Scientist: A histidine in a loop between two helices marks this site on a CopG family transcriptional regulator. The target sequence is: MSEPTGKYSITMPRDIAEAAKARSGPSGLSAYVAAAVARQIERDNLNEIIQVAEAEHGPVSDEEIQSARDQLHRARSQQQTQGGANAA

The starting antibody Fv is: VH: QVQLVQSGAEVKKPGASVKVSCKASGYNFTLLLISWVRQAPGQGIEWMGWINPLDGDTNYAQKVQGRVTMTTDRSTSTAYMDLRSLRSDDTAVYYCARSLWRYRGGVLLPIGMGVWGQGTTVTVSS VL: DVVMTQSPLSLPVTLGQPASISCRSSQSLLDSKGNNELNWFQQRPGQSPRRLIYKASKRQSGVPDRFSGSGSGTDFTLKISRVEAEDVGFYYCMQTLQLPLTFGGGTKVEIK

In silico complex, binder last:
């Protein structure tokens, strides 16, 4: 169970920070924020793929968007098991 | 803006290996495939395979299966193609290309090659 | 494997005149959405390939409008309406319907 973690300092509006802490429960603020940020990163990655696809290959159907979303979900889970294996 | 820059020319003897690098810049390297193709002197273009930098998955063309390994280093946004047991008919210019993908039927299908590297000449001779 | 056949293999043209290159596939390149998964590439002497056309008829951004693609199913054409000196080089079609990706054998365009 050696998933690497790091400590970072951020500032946030107080109302947002306190709402996040209240929703965190016993798992804690760090876990809540990490999950929220992971979801946002996935959305950003999907949007980037769609932008490239539309620029290079034309309009993307809803079915194709969902397929890309599912593939990004699948690949994100696998990243944790392959982290150090791809170094040249 | 978006750029793929490849390593320099190589001269090798039969039986040796070659590792060609392809450094990407100007986009998120992990989100799109890198395809590798080659072009023998005076000949057409042959697709060798793709690698997905996001998870390290690969698909190799049958002709080079067993002799090729494609890898990436996400920290340097670099893809690599390692071709082993070189023969004289491996003499070619090797290109990397960024490939848009479509996921269908359990496989990634590259559907675009809009950005290409400058090419790497590999010469295999005695 | 999808076999891609180009003709002619060599195409000498006079500057300012039209040029036409044919590509034929061993099976239909129509996908389930009705798009033709056919691309055209240009390779100038000493350079890497550059995509001109995708989905058989759509020009890549930055490609001059003298280049056009047409055709459907198994028969495709690339046309250059007025050949310029910079158009010298090799032209290749490529299918992206299925793996392995396959290219036509190429057509050399040269000024006579």
């Amino acid at each position: 169970m050696s998933e690497p973690t790091g400590k970072y300092s951020i500032t946030m509006p107080r109302d947002i920070a306190e709402a996040a802490k209240a929703r965190s429960g016993p798992s804690g603020l760090s876990a809540y924020v990490a999950a929220a940020v992971a979801r946002q990163i996935e959305r950003d990655n999907l949007n980037e793929i769609i932008q490239v696809a539309e620029a290079e290959h034309g309009p993307v159907s809803d079915e194709e968007i969902q397929s890309a979303r599912d593939q990004l979900h699948r690949a994100r889970s696998q990243q944790q098991t392959q982290g150090g294996a791809n170094a040249a | 803006q978006v750029q793929l820059v490849q390593s320099g020319a190589e001269v090798k003897k039969p039986g040796a290996s070659v590792k060609v690098s392809c450094k990407a810049s100007g986009y998120n390297f992990t989100l799109l495939l890198i395809s590798w193709v080659r072009q023998a002197p005076g000949q057409g273009i042959e697709w060798m395979g793709w690698i997905n930098p996001l998870d390290g998955d690969t698909n190799y063309a049958q002709k080079v299966q067993g002799r090729v390994t494609m890898t990436t280093d996400r920290s340097t946004s670099t893809a690599y193609m390692d071709l082993r047991s070189l023969r004289s008919d491996d003499t070619a210019v090797y290109y990397c290309a960024r490939s848009l993908w479509r996921y269908r039927g359990g496989v990634l299908l590259p559907i675009g090659m809009g950005v290409w590297g400058q090419g790497t000449t590999v010469t295999v001779s005695s | 494997d999808v076999v891609m056949t180009q003709s002619p293999l060599s195409l000498p043209v006079t500057l300012g005149q039209p040029a036409s290159i044919s590509c034929r596939s061993s099976q239909s390149l129509l996908d389930s959405k009705g798009n033709n998964e056919l691309n055209w590439f240009q390779q100038r002497p000493g350079q890497s390939p550059r995509r001109l056309i995708y989905k058989a008829s759509k020009r890549q951004s930055g490609v001059p409008d003298r280049f056009s693609g047409s055709g459907s199913g198994t028969d495709f054409t690339l046309k250059i309406s007025r050949v310029e000196a910079e158009d010298v080089g090799f032209y290749y079609c490529m299918q992206t319907l299925q793996l392995p990706l396959t290219f036509g054998g190429g057509t050399k365009v040269e000024i006579k």

Colleague: That histidine is H57. Numbering is sequential along each chain, and antibody residues are marked heavy or light; the rest are the target's. Structures and outcomes alike are computed, so real binding may differ.

Scientist: The first step is heavy Y27G + L100I + R104Q. Heavy Y27 grazes E48, heavy L100 packs against V52, A53 and H57, and heavy R104 has no steady partner. What happens?

Colleague: Predicted binding is reduced, so the starting design remains the baseline. The isoleucine adds E56 to the leucine's contacts, and light R51 gains a hydrogen bond to H57. These contacts don't explain the decline.

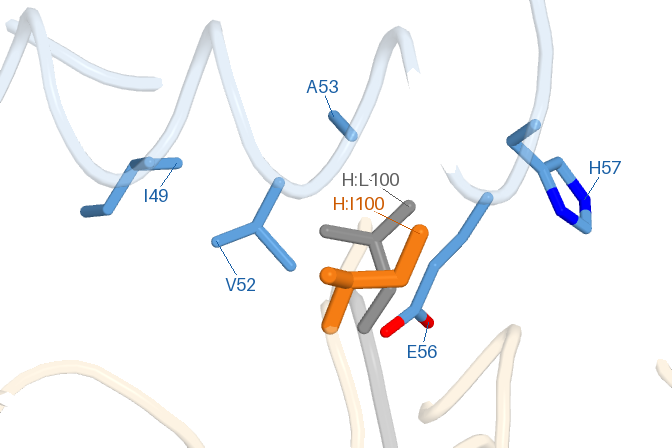
Heavy L100I near V52, A53, E56 and H57, with the old side chain gray, the new one orange and target residues blue. These views use one predicted model apiece and draw its polar contacts as dashes; only those that persist from model to model count as bonds in the text.

Scientist: What about heavy N28A + R98L + light Y54P? Heavy N28 makes a backbone hydrogen bond with E48, heavy R98 forms a salt bridge with E56, and light Y54 rests on E56 and H57.

Colleague: This is predicted to destabilize the complex severely. No reliable binding arrangement emerges. Leucine cannot pair with E56's charge, and proline may distort the framework.

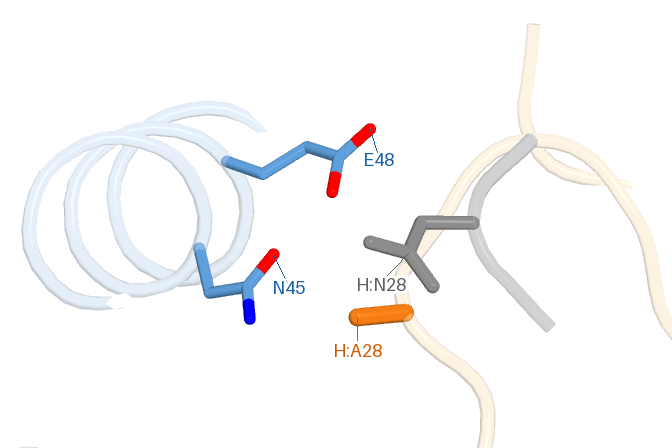
Heavy N28A beside N45 and E48.

Scientist: And heavy Y103Q + I111S? The tyrosine lies against Q71 and R74; the isoleucine packs on H57 and bonds to it through the backbone.

Colleague: Predicted binding is reduced. Glutamine only brushes S67 and Q71, serine hardly reaches H57, and light K55 stops packing there. The lost packing probably matters.

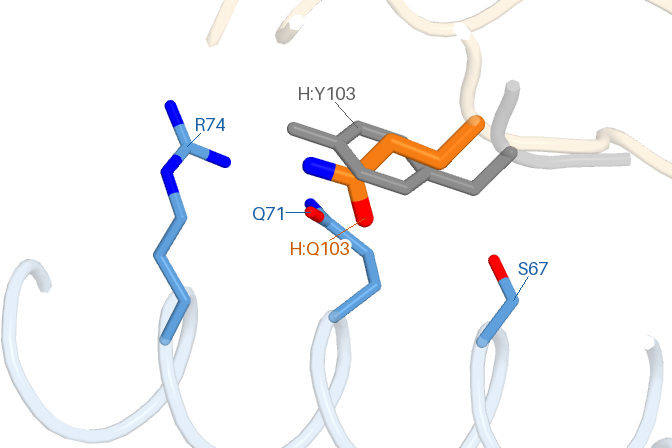
Heavy Y103Q with S67, Q71 and R74.

Scientist: In heavy L32I + D55S, the old residues touch V52 and A75, respectively.

Colleague: The pair is predicted to destabilize the complex. Isoleucine keeps V52, but serine merely skims A75, Q78 and Q79, and light K55 loses its bond to the H57 backbone. Either loss could contribute.

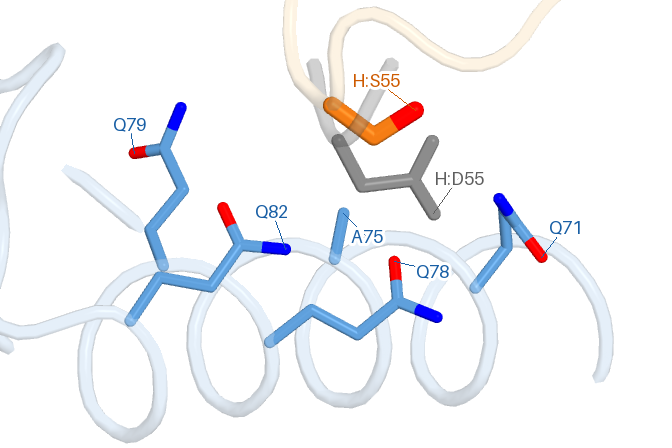
Heavy D55S near A75, Q78 and Q79.

Scientist: How does heavy L31I + L100I fare? Heavy L31 covers N45, E48 and I49; heavy L100 covers V52, A53 and H57.

Colleague: Predicted binding is improved, making this the baseline. Heavy I31 keeps the same partners, heavy I100 adds E56, and heavy N28 now bonds to E48 through its side chain. Isoleucine's branching may fit this helix better. Since heavy L100I appears in the first step too, its companions may explain that decline.

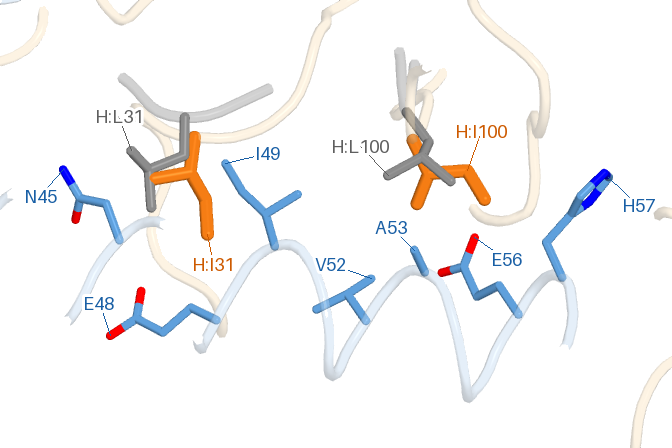
Heavy L31I and L100I along N45, I49, V52 and H57.

Scientist: Next is heavy L54F + Y103V. The leucine touches A75; the tyrosine now packs on Q71 and R74 and hydrogen-bonds with S67 and R74.

Colleague: These are predicted to stabilize the complex, and both carry forward. Phenylalanine spreads across L72, A75, R76 and Q79, with a backbone bond to Q79, while valine sits on S67 and Q71. The ring's broader coverage may outweigh the lost hydrogen bonds.

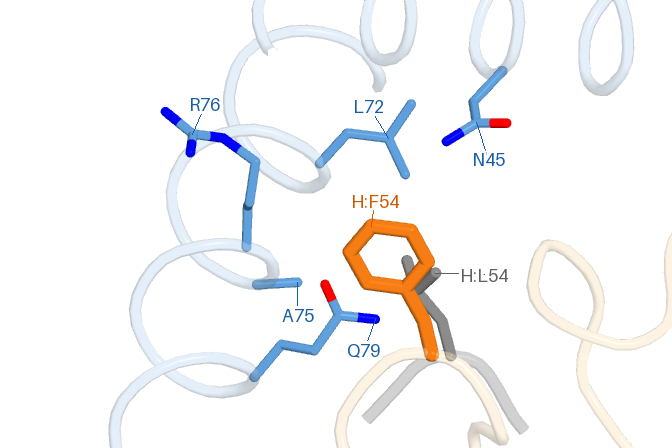
Heavy L54F with L72, A75, R76 and Q79.

Scientist: What of heavy T30S + G114S? The threonine has no lasting contact, and the glycine grazes E56.

Colleague: Predicted binding is essentially unchanged, so the baseline stays. Heavy S114 hydrogen-bonds to E56 and light E37 to H57, but heavy I100 leaves E56. The gains and loss may cancel.

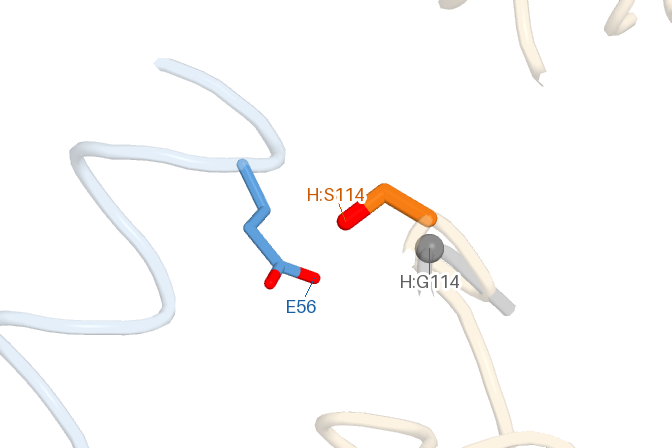
Heavy G114S beside E56.

Scientist: And heavy T30S + G114S + light L97T? That leucine makes no steady contact either.

Colleague: Again predicted binding holds level, and nothing is kept. The same contacts are traded, and light T97 stays clear of the target, which probably explains its lack of effect.

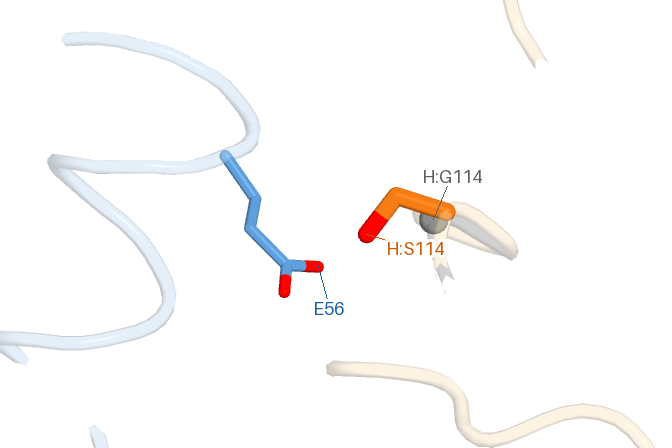
Heavy G114S and the target's E56.

Scientist: Consider heavy I31T + F54L + I100Y. The old residues cover N45, E48 and I49; L72, A75, R76 and Q79; and V52, A53, E56 and H57, respectively.

Colleague: Predicted binding is greatly reduced. Threonine loses E48, leucine holds only A75, and tyrosine meets just I49 and A53. Heavy V103 also lets go. Packing thins along both helices, the likely cause.

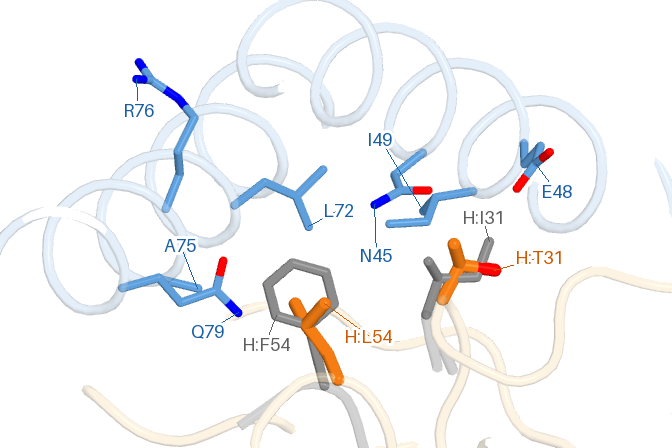
Heavy I31T and F54L near E48, I49, L72 and A75.

Scientist: What about heavy N28V + light Y54F? The asparagine hydrogen-bonds to E48, and the tyrosine leans on H57.

Colleague: The complex is predicted to be destabilized. Phenylalanine retains H57, but valine only packs against E48, and heavy V103 loses S67. The carboxylate may prefer a polar partner, though the missing tyrosine hydroxyl could also matter.

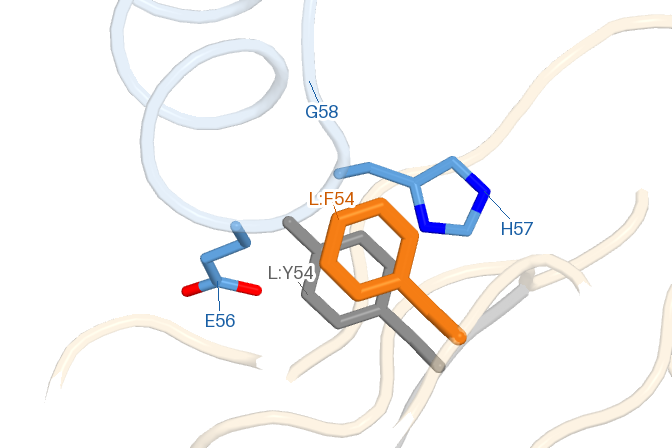
Light Y54F near E56, H57 and G58.

Scientist: And heavy V103Y + I111N? Valine touches S67 and Q71; isoleucine has its packing and backbone bond at H57.

Colleague: Predicted binding is reduced. Yet tyrosine regains its bonds to S67 and R74, and asparagine preserves the H57 contacts, so the contacts offer no clear reason.

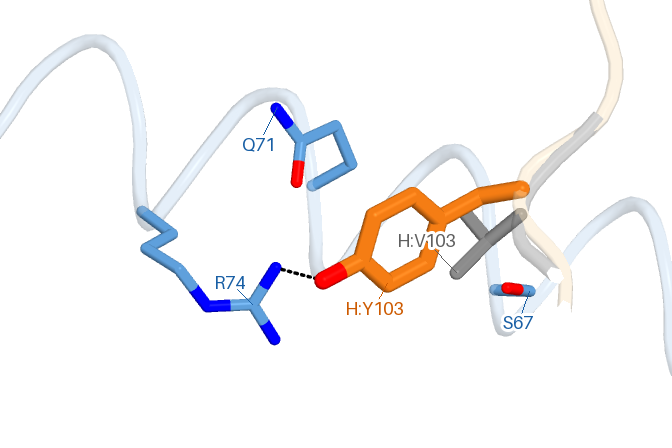
Heavy V103Y with S67, Q71 and R74.

Scientist: Heavy W101T + I111S replaces a tryptophan lying on I49, A68 and Q71, and that same isoleucine at H57.

Colleague: A large destabilization is predicted. The antibody finds no dependable placement. Tryptophan bridges both helices, and two small polar residues probably leave too little nonpolar surface.

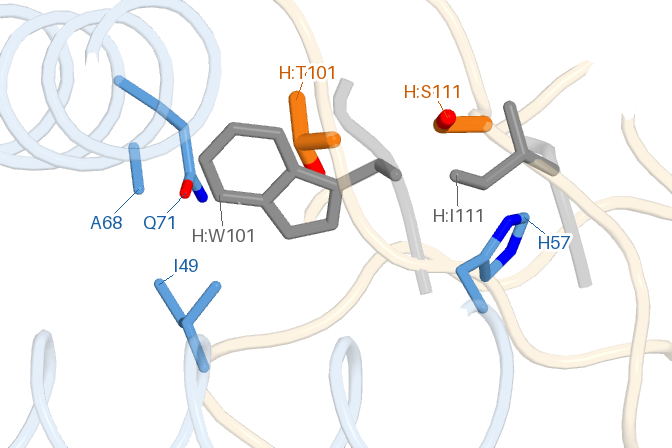
Heavy W101T and I111S with I49, H57, A68 and Q71.

Scientist: What follows from heavy L32H + G114D + light K33I? Leucine packs on V52, glycine skims E56, and lysine pairs with E63.

Colleague: Predicted binding falls sharply, with no trustworthy structure. Plausibly, aspartate repels E56, histidine suits V52 poorly, and the missing salt bridge adds to the cost.

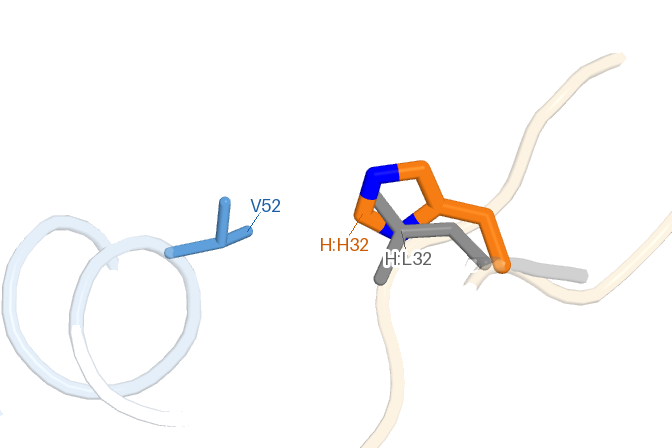
Heavy L32H beside V52.

Scientist: Take heavy I31F + F54A + I111L. Heavy I31 covers N45, E48 and I49, heavy F54 spans L72, A75, R76 and Q79, and heavy I111 holds H57.

Colleague: The combination is predicted to stabilize the complex and becomes the baseline. The antibody shifts. Heavy F31 adds L72 and a backbone bond to Q71, alanine meets R74 and A75, and leucine packs on H57 without the backbone bond. Heavy T30 and N52 bond to Q71, and heavy D55 reaches R74, while heavy W101 releases I49 and A68. Shrinking heavy 54 may let the new ring bridge the helices.

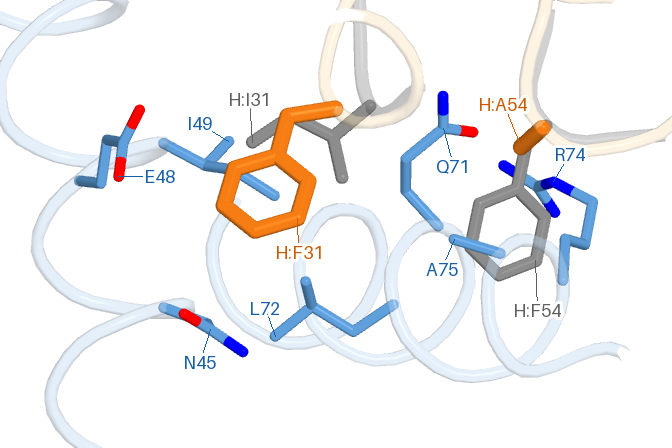
Heavy I31F and F54A near I49, Q71, L72 and R74, with the old binder overlaid on the new pose.

Scientist: And heavy R98N + L111M? Arginine packs on V52 and pairs with E56; leucine rests on H57.

Colleague: Predicted binding is much reduced. Asparagine has no steady partner, methionine moves to E64, and heavy N28 and I100 lose E48 and V52, respectively. Heavy W101 gains contacts, but losing the salt bridge and H57 packing probably unseats the antibody.

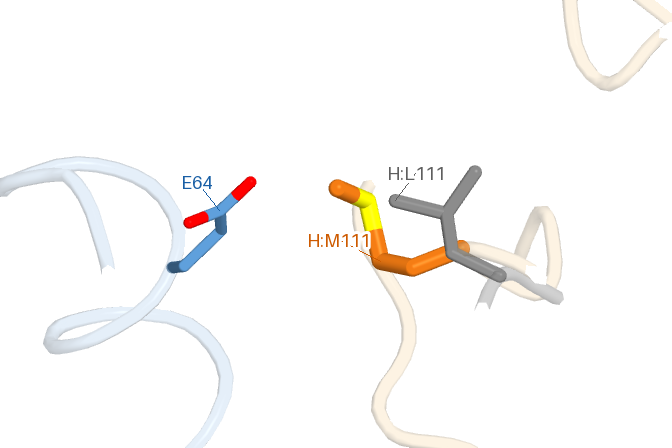
Heavy L111M near E64, with the old binder overlaid on the new pose.

Scientist: What about heavy T30N + D55I + light Y54W? Threonine's backbone bonds to Q71, aspartate forms a salt bridge with R74, and tyrosine touches H57.

Colleague: This is predicted to destabilize the complex strongly. Asparagine scarcely meets Q71, isoleucine packs on R74, A75 and Q78, and tryptophan covers H57 and G58. The extra packing apparently cannot replace the polar links.

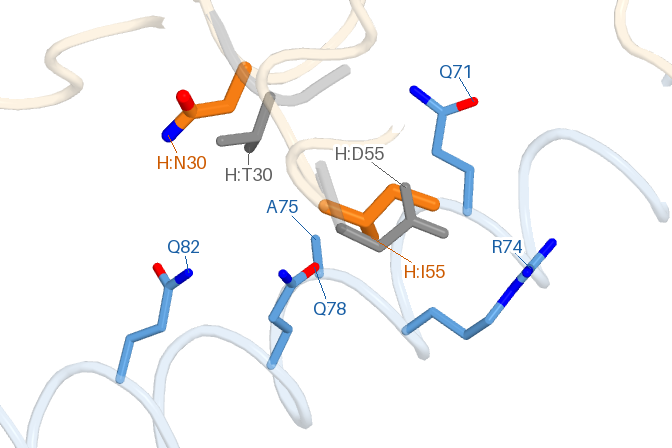
Heavy T30N and D55I with Q71, R74, A75 and Q78.

Scientist: Which design is best overall?

Colleague: The one carrying heavy L31F + L54A + L100I + Y103V + I111L. Its modelled interface is confident, and predicted binding is far better than at the start. Its sequence is: VH: QVQLVQSGAEVKKPGASVKVSCKASGYNFTFLLISWVRQAPGQGIEWMGWINPADGDTNYAQKVQGRVTMTTDRSTSTAYMDLRSLRSDDTAVYYCARSIWRVRGGVLLPLGMGVWGQGTTVTVSS VL: DVVMTQSPLSLPVTLGQPASISCRSSQSLLDSKGNNELNWFQQRPGQSPRRLIYKASKRQSGVPDRFSGSGSGTDFTLKISRVEAEDVGFYYCMQTLQLPLTFGGGTKVEIK

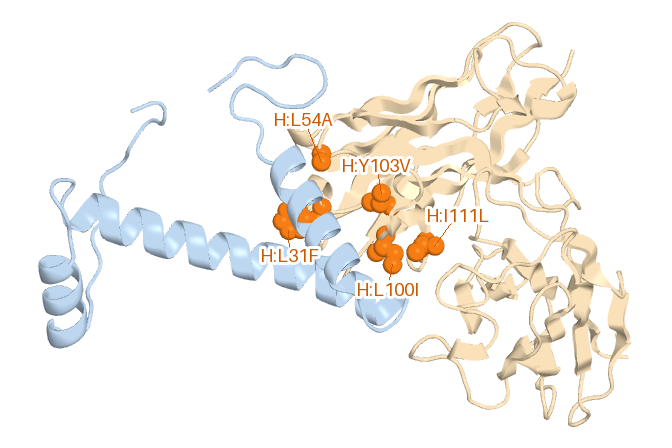
The final complex, with the target pale blue, the binder pale orange and side chains differing from the start as orange spheres.

Scientist: What does this target want from a binder?

Colleague: Substitutions come in groups, so individual preferences are inferences. The predictions favor nonpolar packing along the helices: phenylalanine at heavy 31 across I49 and L72, paired with alanine at heavy 54; aliphatic residues at heavy 32 and 100 around V52; and tryptophan at heavy 101 against Q71. H57 suits leucine or isoleucine at heavy 111, alongside light Y54 and K55.

Around that core, they favor complementary polar partners: heavy R98 for E56, heavy D55 for the target's R74, heavy N28 for E48, and heavy T30 and N52 for Q71. They argue against removing those salt bridges, putting an acid beside E56, or replacing the nonpolar core with small polar side chains.